Computational notebook: an antibody Fv against a GyrI-like domain protein from Bacteroidota

The target is a GyrI-like small molecule binding domain-containing protein from Bacteroidota; the sequence shown may be one domain of it. The binder is an antibody Fv, with a heavy chain (HC) and a light chain (LC). All structures and all binding outcomes here are computed from models of the two proteins together; none is measured. Residues are numbered sequentially along each chain as shown.

Target sequence: MFTVKKIKAPVHIYFITQYPFPAGISKAWLELESYISERAGIKFYGVFDGQQYLAGCDSPNKLSVSRESLQEYIIPAGTYLAHTIHNWQDKKELIALTFQRMEEEPGCDKDSEDIEFYRSNTELVCLKSMK
Starting binder, the first parent sequence: VH: EVQLVESGGGLIQPGGSLRLSCVVSGFTIGDSRMSWIRQAPGKGLEWVSVINFFGYIYYADSVKGRFTISRDSSQNTLYLQMNSLRAEDTAVYYCARLTRNSAAWGQGTLVTVSS VL: DIQMTQSPSPLSASVGDRVTITCQASQDIKNILNWYQQKPGKAPKLLIHDASSLQAGVPSRFSGSGSGTDFTFTISSLQPEDIATYYCQQLRSYPYTFGGGTKVEIK

Modelled complex:
């Protein structure tokens, strides 16, 4: 069952580069995480645009890489379908299934990006734009 | 205080299996990038494997398909399951938390693969 | 894989000498390189991170420089307690490869 979440202001996330889906997901996360000494206070996001996947975060100054090496993705303000996967590290197969089911919901913008918001080590919020 | 303590090393014949453990304290293992690094007697350091805080794993080509890294966050323990062991796997095995600006290493555990 | 070529190996010097160890990466690693000291029977100890940043408690006679592919580690005045093997390691990309090591001995 999906809930509705309102994102009141754009969310700016920063990433190294995009990778082809699905083979590049592991590489995206291994690369981003390698630039981080301390994870506390950092919000992590995965974004899939239908072809390319990126792993990013909200805290570019906590990455041990120059700002010129970072790209930016902006999650628009707006209304989103939402679903929280608990203990997501053991349930990664549910992520794609969740987005597939979201695309079947009335009012879902199925052409929008699949957004994975990693709230914590145990909670992952799947987000998909509504029209 | 950060501490890492390896165990499970020993003498094994080629083709055998061993499981190494690394119990950590002073930090939460699930919030950290954890590595195994080995050193053959009289030789240099060789990076073996990593598991990051998202649970993504990378293996050196020399061990891929034979070794499995894993962790148990409830017990703050890192594991290395070593199968199909070869003489060239003989080394001291270290677990480590390595970041860009810090390093914490265990004392190492010796694995000897000999007939 | 990024290969790390370290030289010299081995190295003999007298107490008080300036010691220079170099490390060359097979591709651009920016400044993402660490230097370690390892004494026999011990785990490696991190001395320098990000090519030039000294760890807390490490004597000021140790230093590092470089970026891109060419890196230098220097002991300005060798002391007897500096007998060890020194390693570089790149952390730019997996696998996090080490240099072959430089064993420093006192003449």
């Amino acid at each position: 069952m999906f809930t509705v979440k309102k994102i009141k202001a754009p969310v700016h996330i920063y990433f190294i580069t995009q990778y082809p889906f699905p083979a590049g997901i592991s590489k995206a996360w291994l690369e981003l995480e390698s630039y981080i000494s301390e994870r506390a206070g950092i919000k992590f996001y995965g974004v899939f645009d239908g072809q390319q996947y990126l792993a990013g975060c909200d805290s570019p100054n906590k990455l041990s890489v120059s700002r010129e090496s970072l790209q930016e993705y902006i999650i628009p303000a707006g209304t989103y379908l939402a679903h929280t996967i608990h203990n997501w590290q053991d349930k990664k197969e549910l992520i794609a299934l969740t987005f597939q089911r979201m695309e079947e919901e009335p009012g879902c913008d199925k052409d929008s990006e699949d957004i994975e918001f990693y709230r914590s080590n145990t909670e992952l919020v799947c987000l998909k734009s509504m029209k | 205080e950060v501490q890492l303590v390896e165990s499970g090393g020993g003498l094994i014949q080629p083709g055998g299996s061993l499981r190494l453990s690394c119990v950590v304290s002073g930090f939460t293992i699930g919030d950290s990038r954890m590595s195994w690094i080995r050193q053959a007697p009289g030789k240099g350091l060789e990076w073996v494997s990593v598991i990051n805080f998202f649970g993504y794993i990378y293996y050196a080509d020399s061990v891929k398909g034979r070794f499995t890294i894993s962790r148990d966050s409830s017990q703050n323990t890192l594991y290395l399951q070593m199968n199909s062991l070869r003489a060239e796997d003989t080394a001291v095995y270290y677990c480590a938390r390595l970041t860009r600006n810090s390093a914490a290493w265990g004392q190492g555990t010796l694995v000897t693969v000999s007939s | 894989d990024i290969q790390m070529t370290q030289s010299p190996s081995p190295l003999s010097a007298s107490v008080g000498d300036r010691v220079t160890i170099t490390c060359q990466a097979s591709q651009d690693i920016k400044n993402i390189l660490n230097w370690y000291q390892q004494k026999p029977g011990k785990a490696p100890k991190l001395l320098i991170h990000d090519a030039s940043s000294l760890q807390a408690g490490v004597p000021s006679r140790f230093s590092g420089s470089g970026s891109g592919t060419d890196f230098t580690f220097t002991i300005s005045s060798l002391q007897p307690e500096d007998i060890a093997t020194y390693y570089c390691q790149q952390l730019r990309s997996y696998p996090y490869t080490f240099g072959g090591g430089t064993k420093v001995e006192i003449k």

The site centers on a target helix that presents I25, S26, W29, L30, E31, E33, S34 and Y35. Beside it lie I36, S37 and R39 in a loop, W88, Q89 and K92 on another helix, F44 and Y118 on strands, and the loop residues S64 and N121. It is a mixed surface: aromatic and greasy patches, acidic E31 and E33, basic R39 and K92. In the starting model, HC F54 sits among W29, F44, W88 and Y118, HC Y56 covers I25 to L30 and K92, and HC R33 pairs with E33.

1. The first variant carries two changes: F to L at position 54 of HC (CDR-H2) and Y to H at position 96 of LC (CDR-L3). F54 packs against W29, F44, W88 and Y118, and its backbone H-bonds to K92. Y96 only grazes S34. With both changes in place, the target is predicted to be engaged worse than by the parent sequence, which is kept. L54 holds the backbone H-bond and still meets W29, W88 and Y118, but loses F44; H96 remains at the edge of S34. A likely reason is that leucine, smaller and not aromatic, fills the aromatic pocket less well, though the two changes are not separated.

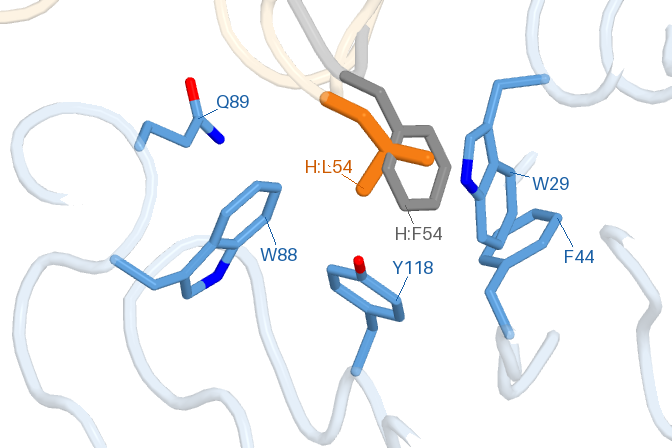
Close-up of HC F to L at position 54, with the old side chain in gray, the new one in orange and target residues W29, F44, W88, Q89 and Y118 in blue. In every panel, a dashed line is a polar contact in that particular model; the discussion ignores those that don't recur across predictions.

2. This variant combines I to T at position 57 of HC (CDR-H2) with Y to R at position 96 of LC. I57 has slight contact with L30, and Y96 has slight contact with S34. In our computational screen, the pair is predicted to strengthen binding, and both changes are carried forward. T57 and R96 touch the same residues as lightly as before, so the modeled contacts do not explain the gain.

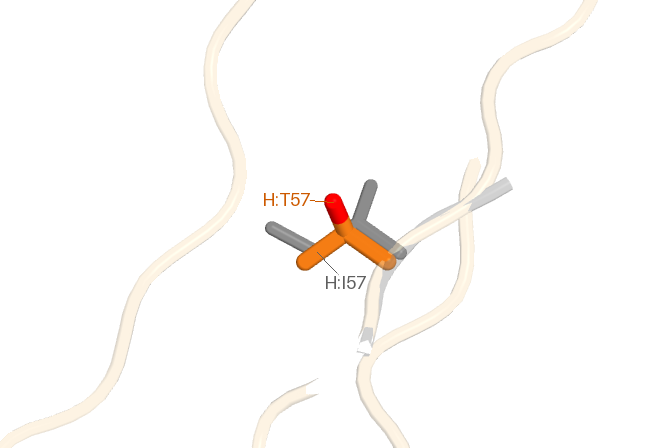
Close-up of HC I to T at position 57; no target residue is close enough to be drawn.

3. A single change, R to Y at position 33 of HC (CDR-H1). R33 forms a salt bridge with E33, packs against it, and H-bonds to the backbone of E33 and I36. Evaluated in the model, this binder is predicted to bind far more weakly than the parent sequence, which stays in place. The variant's position on the target is not modeled reliably, so there are no new contacts to read. Tyrosine cannot form the salt bridge, but whether that causes the drop remains open.

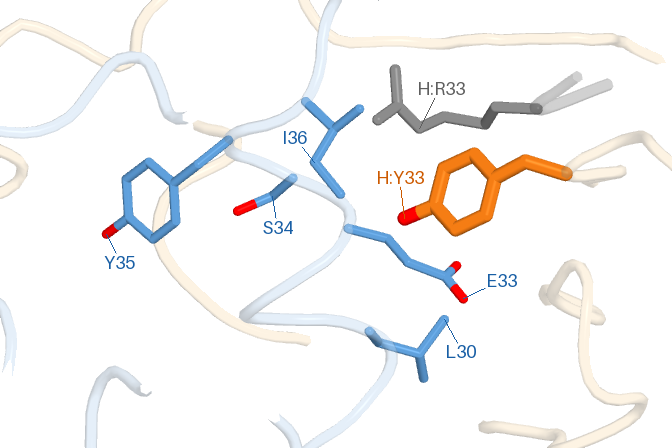
Close-up of HC R to Y at position 33, with target residues L30, E33, S34, Y35 and I36.

4. Two HC changes come together: G to R at position 30 (CDR-H1) and R to H at position 100 (CDR-H3). G30 lies lightly against N121, while R100 packs on S64 and H-bonds to its backbone. Against the target, the variant is predicted to perform better than the parent sequence, and it becomes the new parent. R30 now packs on Q89 and H-bonds to it; H100 makes only light contact with S37 and S64. Elsewhere, LC R96 gains an H-bond to the backbone of S34. The long, polar arginine probably reaches a part of the target that glycine cannot, but the shares of the two changes are unknown.

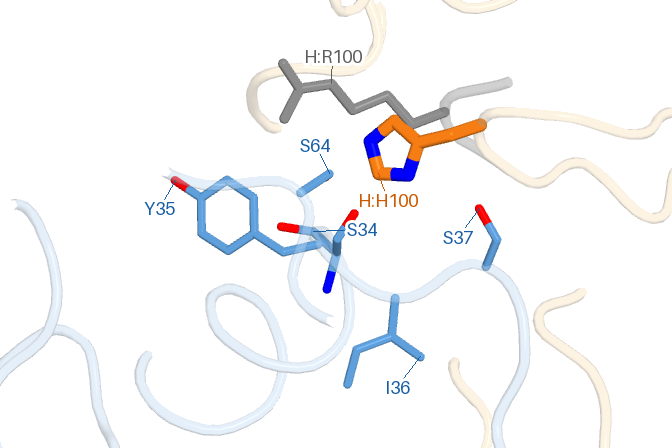
Close-up of HC R to H at position 100, with target residues S34, Y35, I36, S37 and S64.

5. The next variant has R to G at position 33 of HC. The arginine it replaces holds the salt bridge with E33 and the H-bonds to the backbone of E33 and I36. The affinity conferred by this change is predicted to trail that of the parent sequence, which is retained. G33 keeps only slight contact with E33. HC N52 picks up an H-bond to E33, but HC Y56 loses its packing on L30. Glycine has no side chain, so it probably gives up the salt bridge and offers nothing in its place.

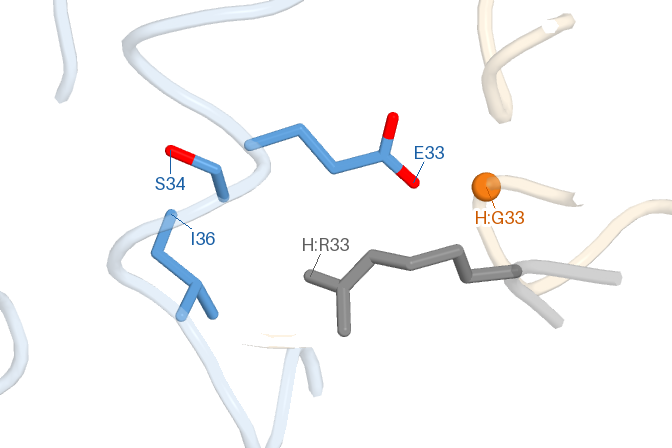
Close-up of HC R to G at position 33, with target residues E33, S34 and I36.

6. Here Y to D at position 56 of HC (CDR-H2) is joined by N to Y at position 101 of HC (CDR-H3). Y56 packs on I25, S26, W29, L30 and K92; N101 is only near S37. In simulations of the complex with the target, the variant is predicted to bind much less favorably than the parent sequence, which continues. No dependable placement emerges, so new contacts cannot be listed. Aspartate is small and charged, and probably cannot replace the broad aromatic surface of Y56, though Y101 may contribute.

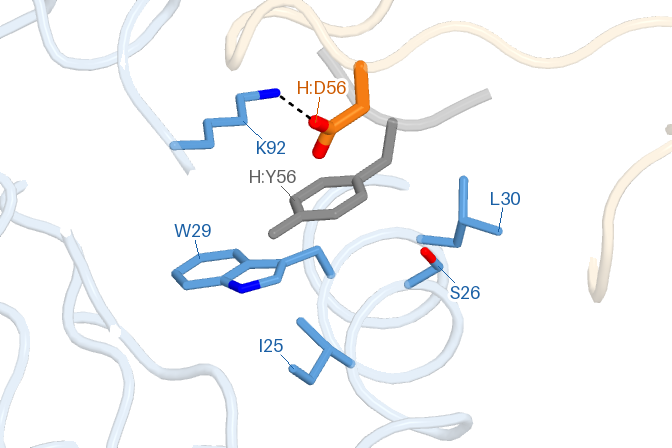
Close-up of HC Y to D at position 56, with target residues I25, S26, W29, L30 and K92.

7. Position 56 of HC is changed again, now Y to T, together with T to N at position 99 of HC (CDR-H3). Y56 has the same broad contacts as before, and T99 packs on S37. With these changes in place, the target is predicted to be engaged far worse than by the parent sequence, which is kept. Again the model gives no trustworthy interface. Threonine is uncharged but small and not aromatic, so lost ring surface is a plausible cause, with the part played by N99 unresolved.

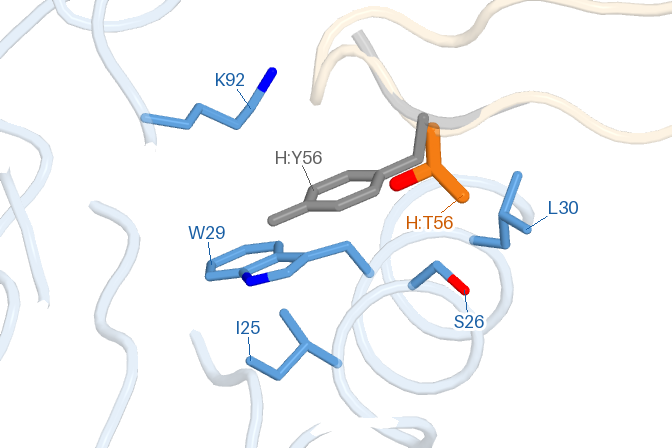
Close-up of HC Y to T at position 56, with the variant laid onto the earlier design's pose and target residues I25, S26, W29, L30 and K92.

8. Two HC changes met earlier are combined: R to G at position 33 and F to L at position 54. R33 pairs with E33; F54 packs on W29, E33, F44, W88 and Y118. In our computational screen, the combination is predicted to weaken binding greatly, and the parent sequence stands. L54 keeps W29, W88 and the backbone H-bond to K92, but loses E33, F44 and Y118. On this same parent, G33 alone gives a smaller predicted loss, so L54 appears to add to the damage, consistent with leucine's smaller, non-aromatic surface.

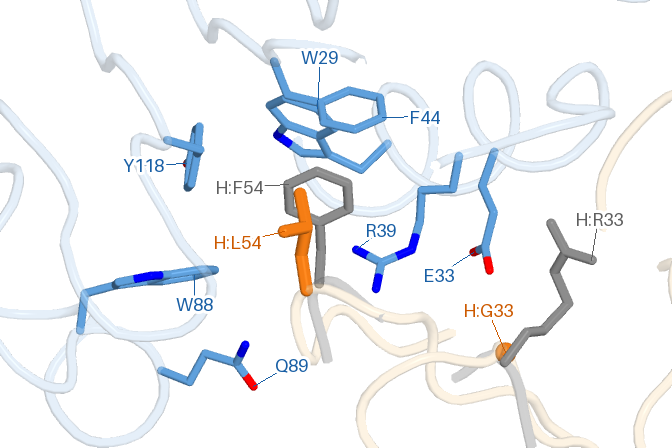
Close-up of HC F to L at position 54 and R to G at position 33, with target residues W29, E33, R39, F44, W88, Q89 and Y118.

9. This variant pairs R to K at position 33 of HC with V to R at position 50 of HC (CDR-H2). R33 has its salt bridge and backbone-directed H-bonds; V50 sits lightly by L30. Evaluated in the model, this binder is predicted to bind far more weakly than the parent sequence, which remains. Its pose is too uncertain to give contacts. Lysine preserves the positive charge at position 33, so the suspicion falls on a large charged residue placed near greasy L30, but the pair is not separated.

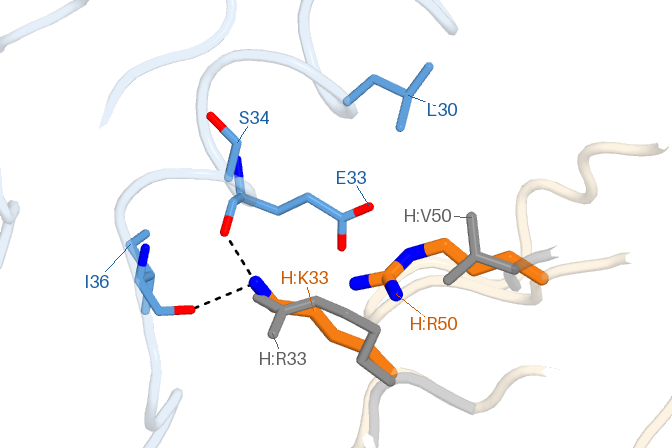
Close-up of HC R to K at position 33 and V to R at position 50, with target residues L30, E33, S34 and I36.

10. A single LC change, I to H at position 32 (CDR-L1). I32 lightly touches Y35 and S64. Against the target, the variant is predicted to perform better than the parent sequence, and H32 is carried forward. H32 packs on Y35, while LC R96 loses its H-bond to the backbone of S34. The likely benefit is an aromatic, polar ring beside the tyrosine.

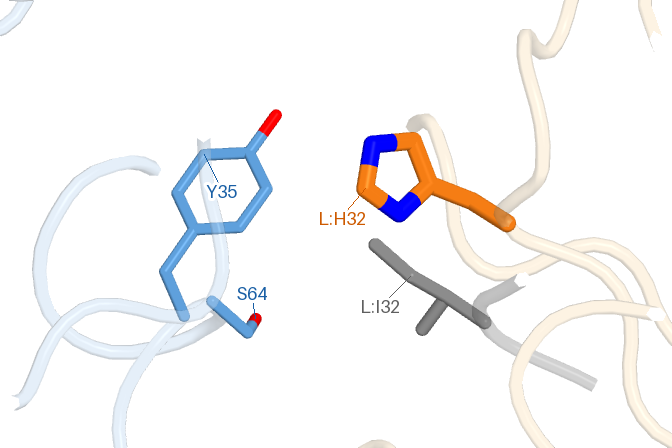
Close-up of LC I to H at position 32, with target residues Y35 and S64.

11. One change falls on each chain: D to Y at position 31 of HC (CDR-H1) and Y to P at position 94 of LC (CDR-L3). D31 packs on R39 and H-bonds to N121; Y94 packs on L30 and S34. The affinity conferred by the pair is predicted to trail far behind that of the parent sequence, which is unchanged. The modeled arrangement is not reliable enough to show what replaces these contacts. Removing the negative charge facing R39 may hurt, as may losing the tyrosine ring over L30; the variant cannot tell them apart.

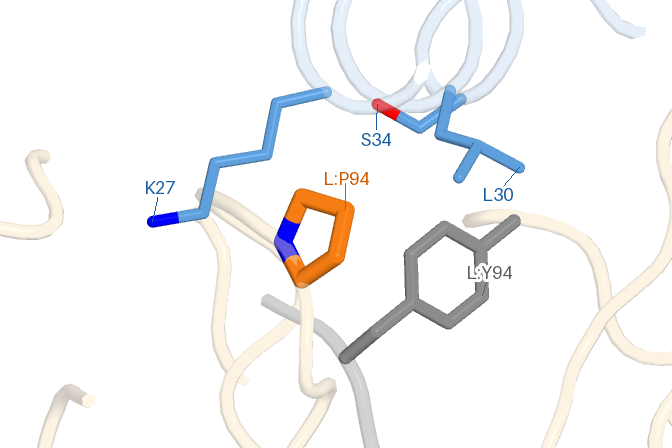
Close-up of LC Y to P at position 94, with target residues K27, L30 and S34.

12. Two HC changes are made: R to L at position 33 and N to S at position 52 (CDR-H2). R33 packs on E33 and S34, holds the salt bridge with E33, and H-bonds to the backbone of E33, S34 and I36. N52 packs on E33. In simulations of the complex with the target, the variant is predicted to bind more favorably than the parent sequence, and it becomes the new parent. L33 packs on L30, E33 and S34; S52 packs on L30 and H-bonds to E33; V50 also gains L30. Greasy contact with L30 probably compensates for the lost salt bridge, but the gain belongs to the pair.

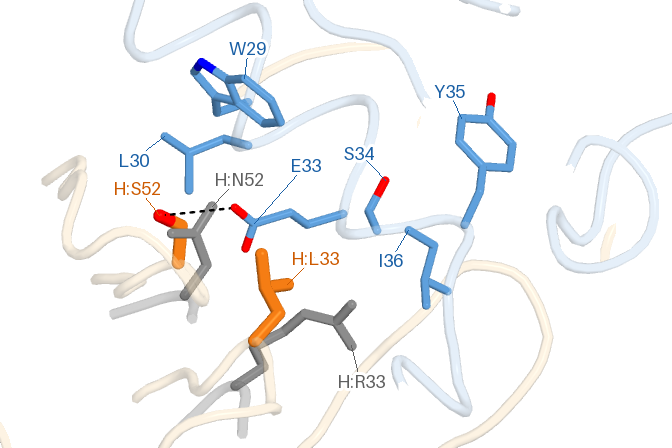
Close-up of HC R to L at position 33 and N to S at position 52, with target residues W29, L30, E33, S34, Y35 and I36.

13. Neighboring HC residues change together: F to P at position 53 and F to Y at position 54. F53 packs on E33, I36, R39 and F44, with a backbone H-bond to E33. F54 occupies the pocket of W29, F44, W88 and Y118. With both changes in place, the target is predicted to be engaged far worse than by the parent sequence, which is kept. P53 loses I36, F44 and the backbone H-bond, and D31 loses its contacts with R39. Y54 keeps its pocket contacts, so the smaller, non-aromatic proline is the likelier source of the loss, though this is not isolated.

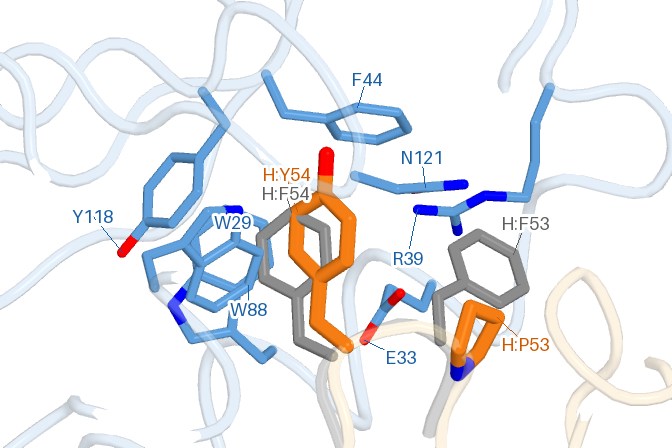
Close-up of HC F to Y at position 54 and F to P at position 53, with target residues W29, E33, R39, F44, W88, Y118 and N121.

14. The last variant has L to M at position 33 of HC and Y to N at position 56 of HC. L33 packs on L30, E33 and S34; Y56 packs on I25, S26, W29 and K92. In our computational screen, the pair is predicted to weaken binding greatly, and the parent sequence is retained. M33 keeps the same neighbors as L33. N56 H-bonds to S26 and packs on S26 and L30, but loses I25, W29 and K92. The contacts point to the missing aromatic surface at position 56, without excluding a cost from M33.

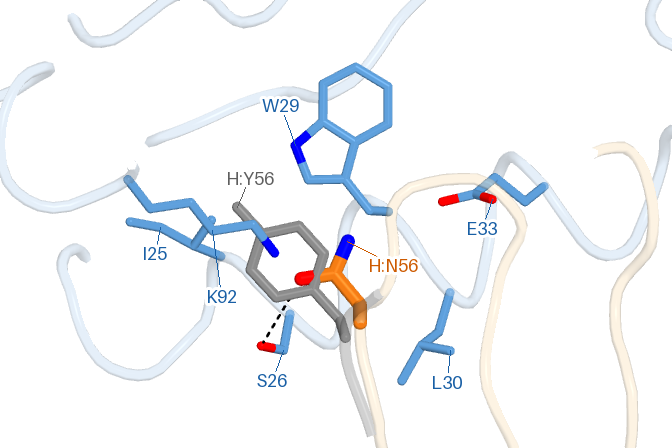
Close-up of HC Y to N at position 56, with target residues I25, S26, W29, L30, E33 and K92.

The overall best is the variant from paragraph 12, predicted to bind far better than the starting binder. It carries R30, L33, S52, T57 and H100 in HC, and H32 and R96 in LC.

Final binder: VH: EVQLVESGGGLIQPGGSLRLSCVVSGFTIRDSLMSWIRQAPGKGLEWVSVISFFGYTYYADSVKGRFTISRDSSQNTLYLQMNSLRAEDTAVYYCARLTHNSAAWGQGTLVTVSS VL: DIQMTQSPSPLSASVGDRVTITCQASQDIKNHLNWYQQKPGKAPKLLIHDASSLQAGVPSRFSGSGSGTDFTFTISSLQPEDIATYYCQQLRSYPRTFGGGTKVEIK

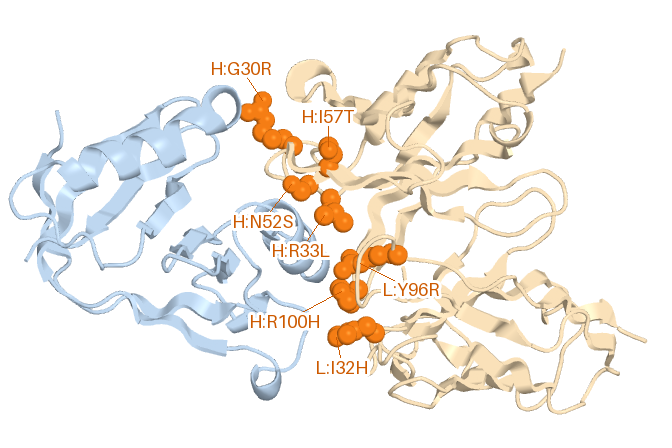
The whole final complex, with the target in pale blue, the binder in pale orange and the side chains that differ from the start as orange spheres.

What this target wants from a binder, as far as the predictions favor it, is an aromatic core on the heavy chain. Position 54 favors phenylalanine among W29, F44, W88 and Y118; leucine there accompanies a loss both times. Position 56 favors tyrosine over I25, S26, W29 and K92; aspartate, threonine and asparagine all come with large losses, though always beside another change. F53 is best left alone, since proline there, tested with Y54, fares badly.

Around that core, position 33 tolerates losing its charge when leucine arrives with S52, which together cover L30 and engage E33. Glycine alone is worse and tyrosine far worse, so the salt bridge is replaceable but not by just anything. V50 suits L30, and arginine there is a risk. D31 faces R39 with a matching charge and is worth keeping. On the light chain, H32 beside Y35 is the clearest single gain, and Y94 over L30 is worth keeping, with less certainty. R30, H100, T57 and R96 arrive in favorable pairs, so their separate merits remain open. The main things to avoid are small or polar replacements in the aromatic core and new charge against L30.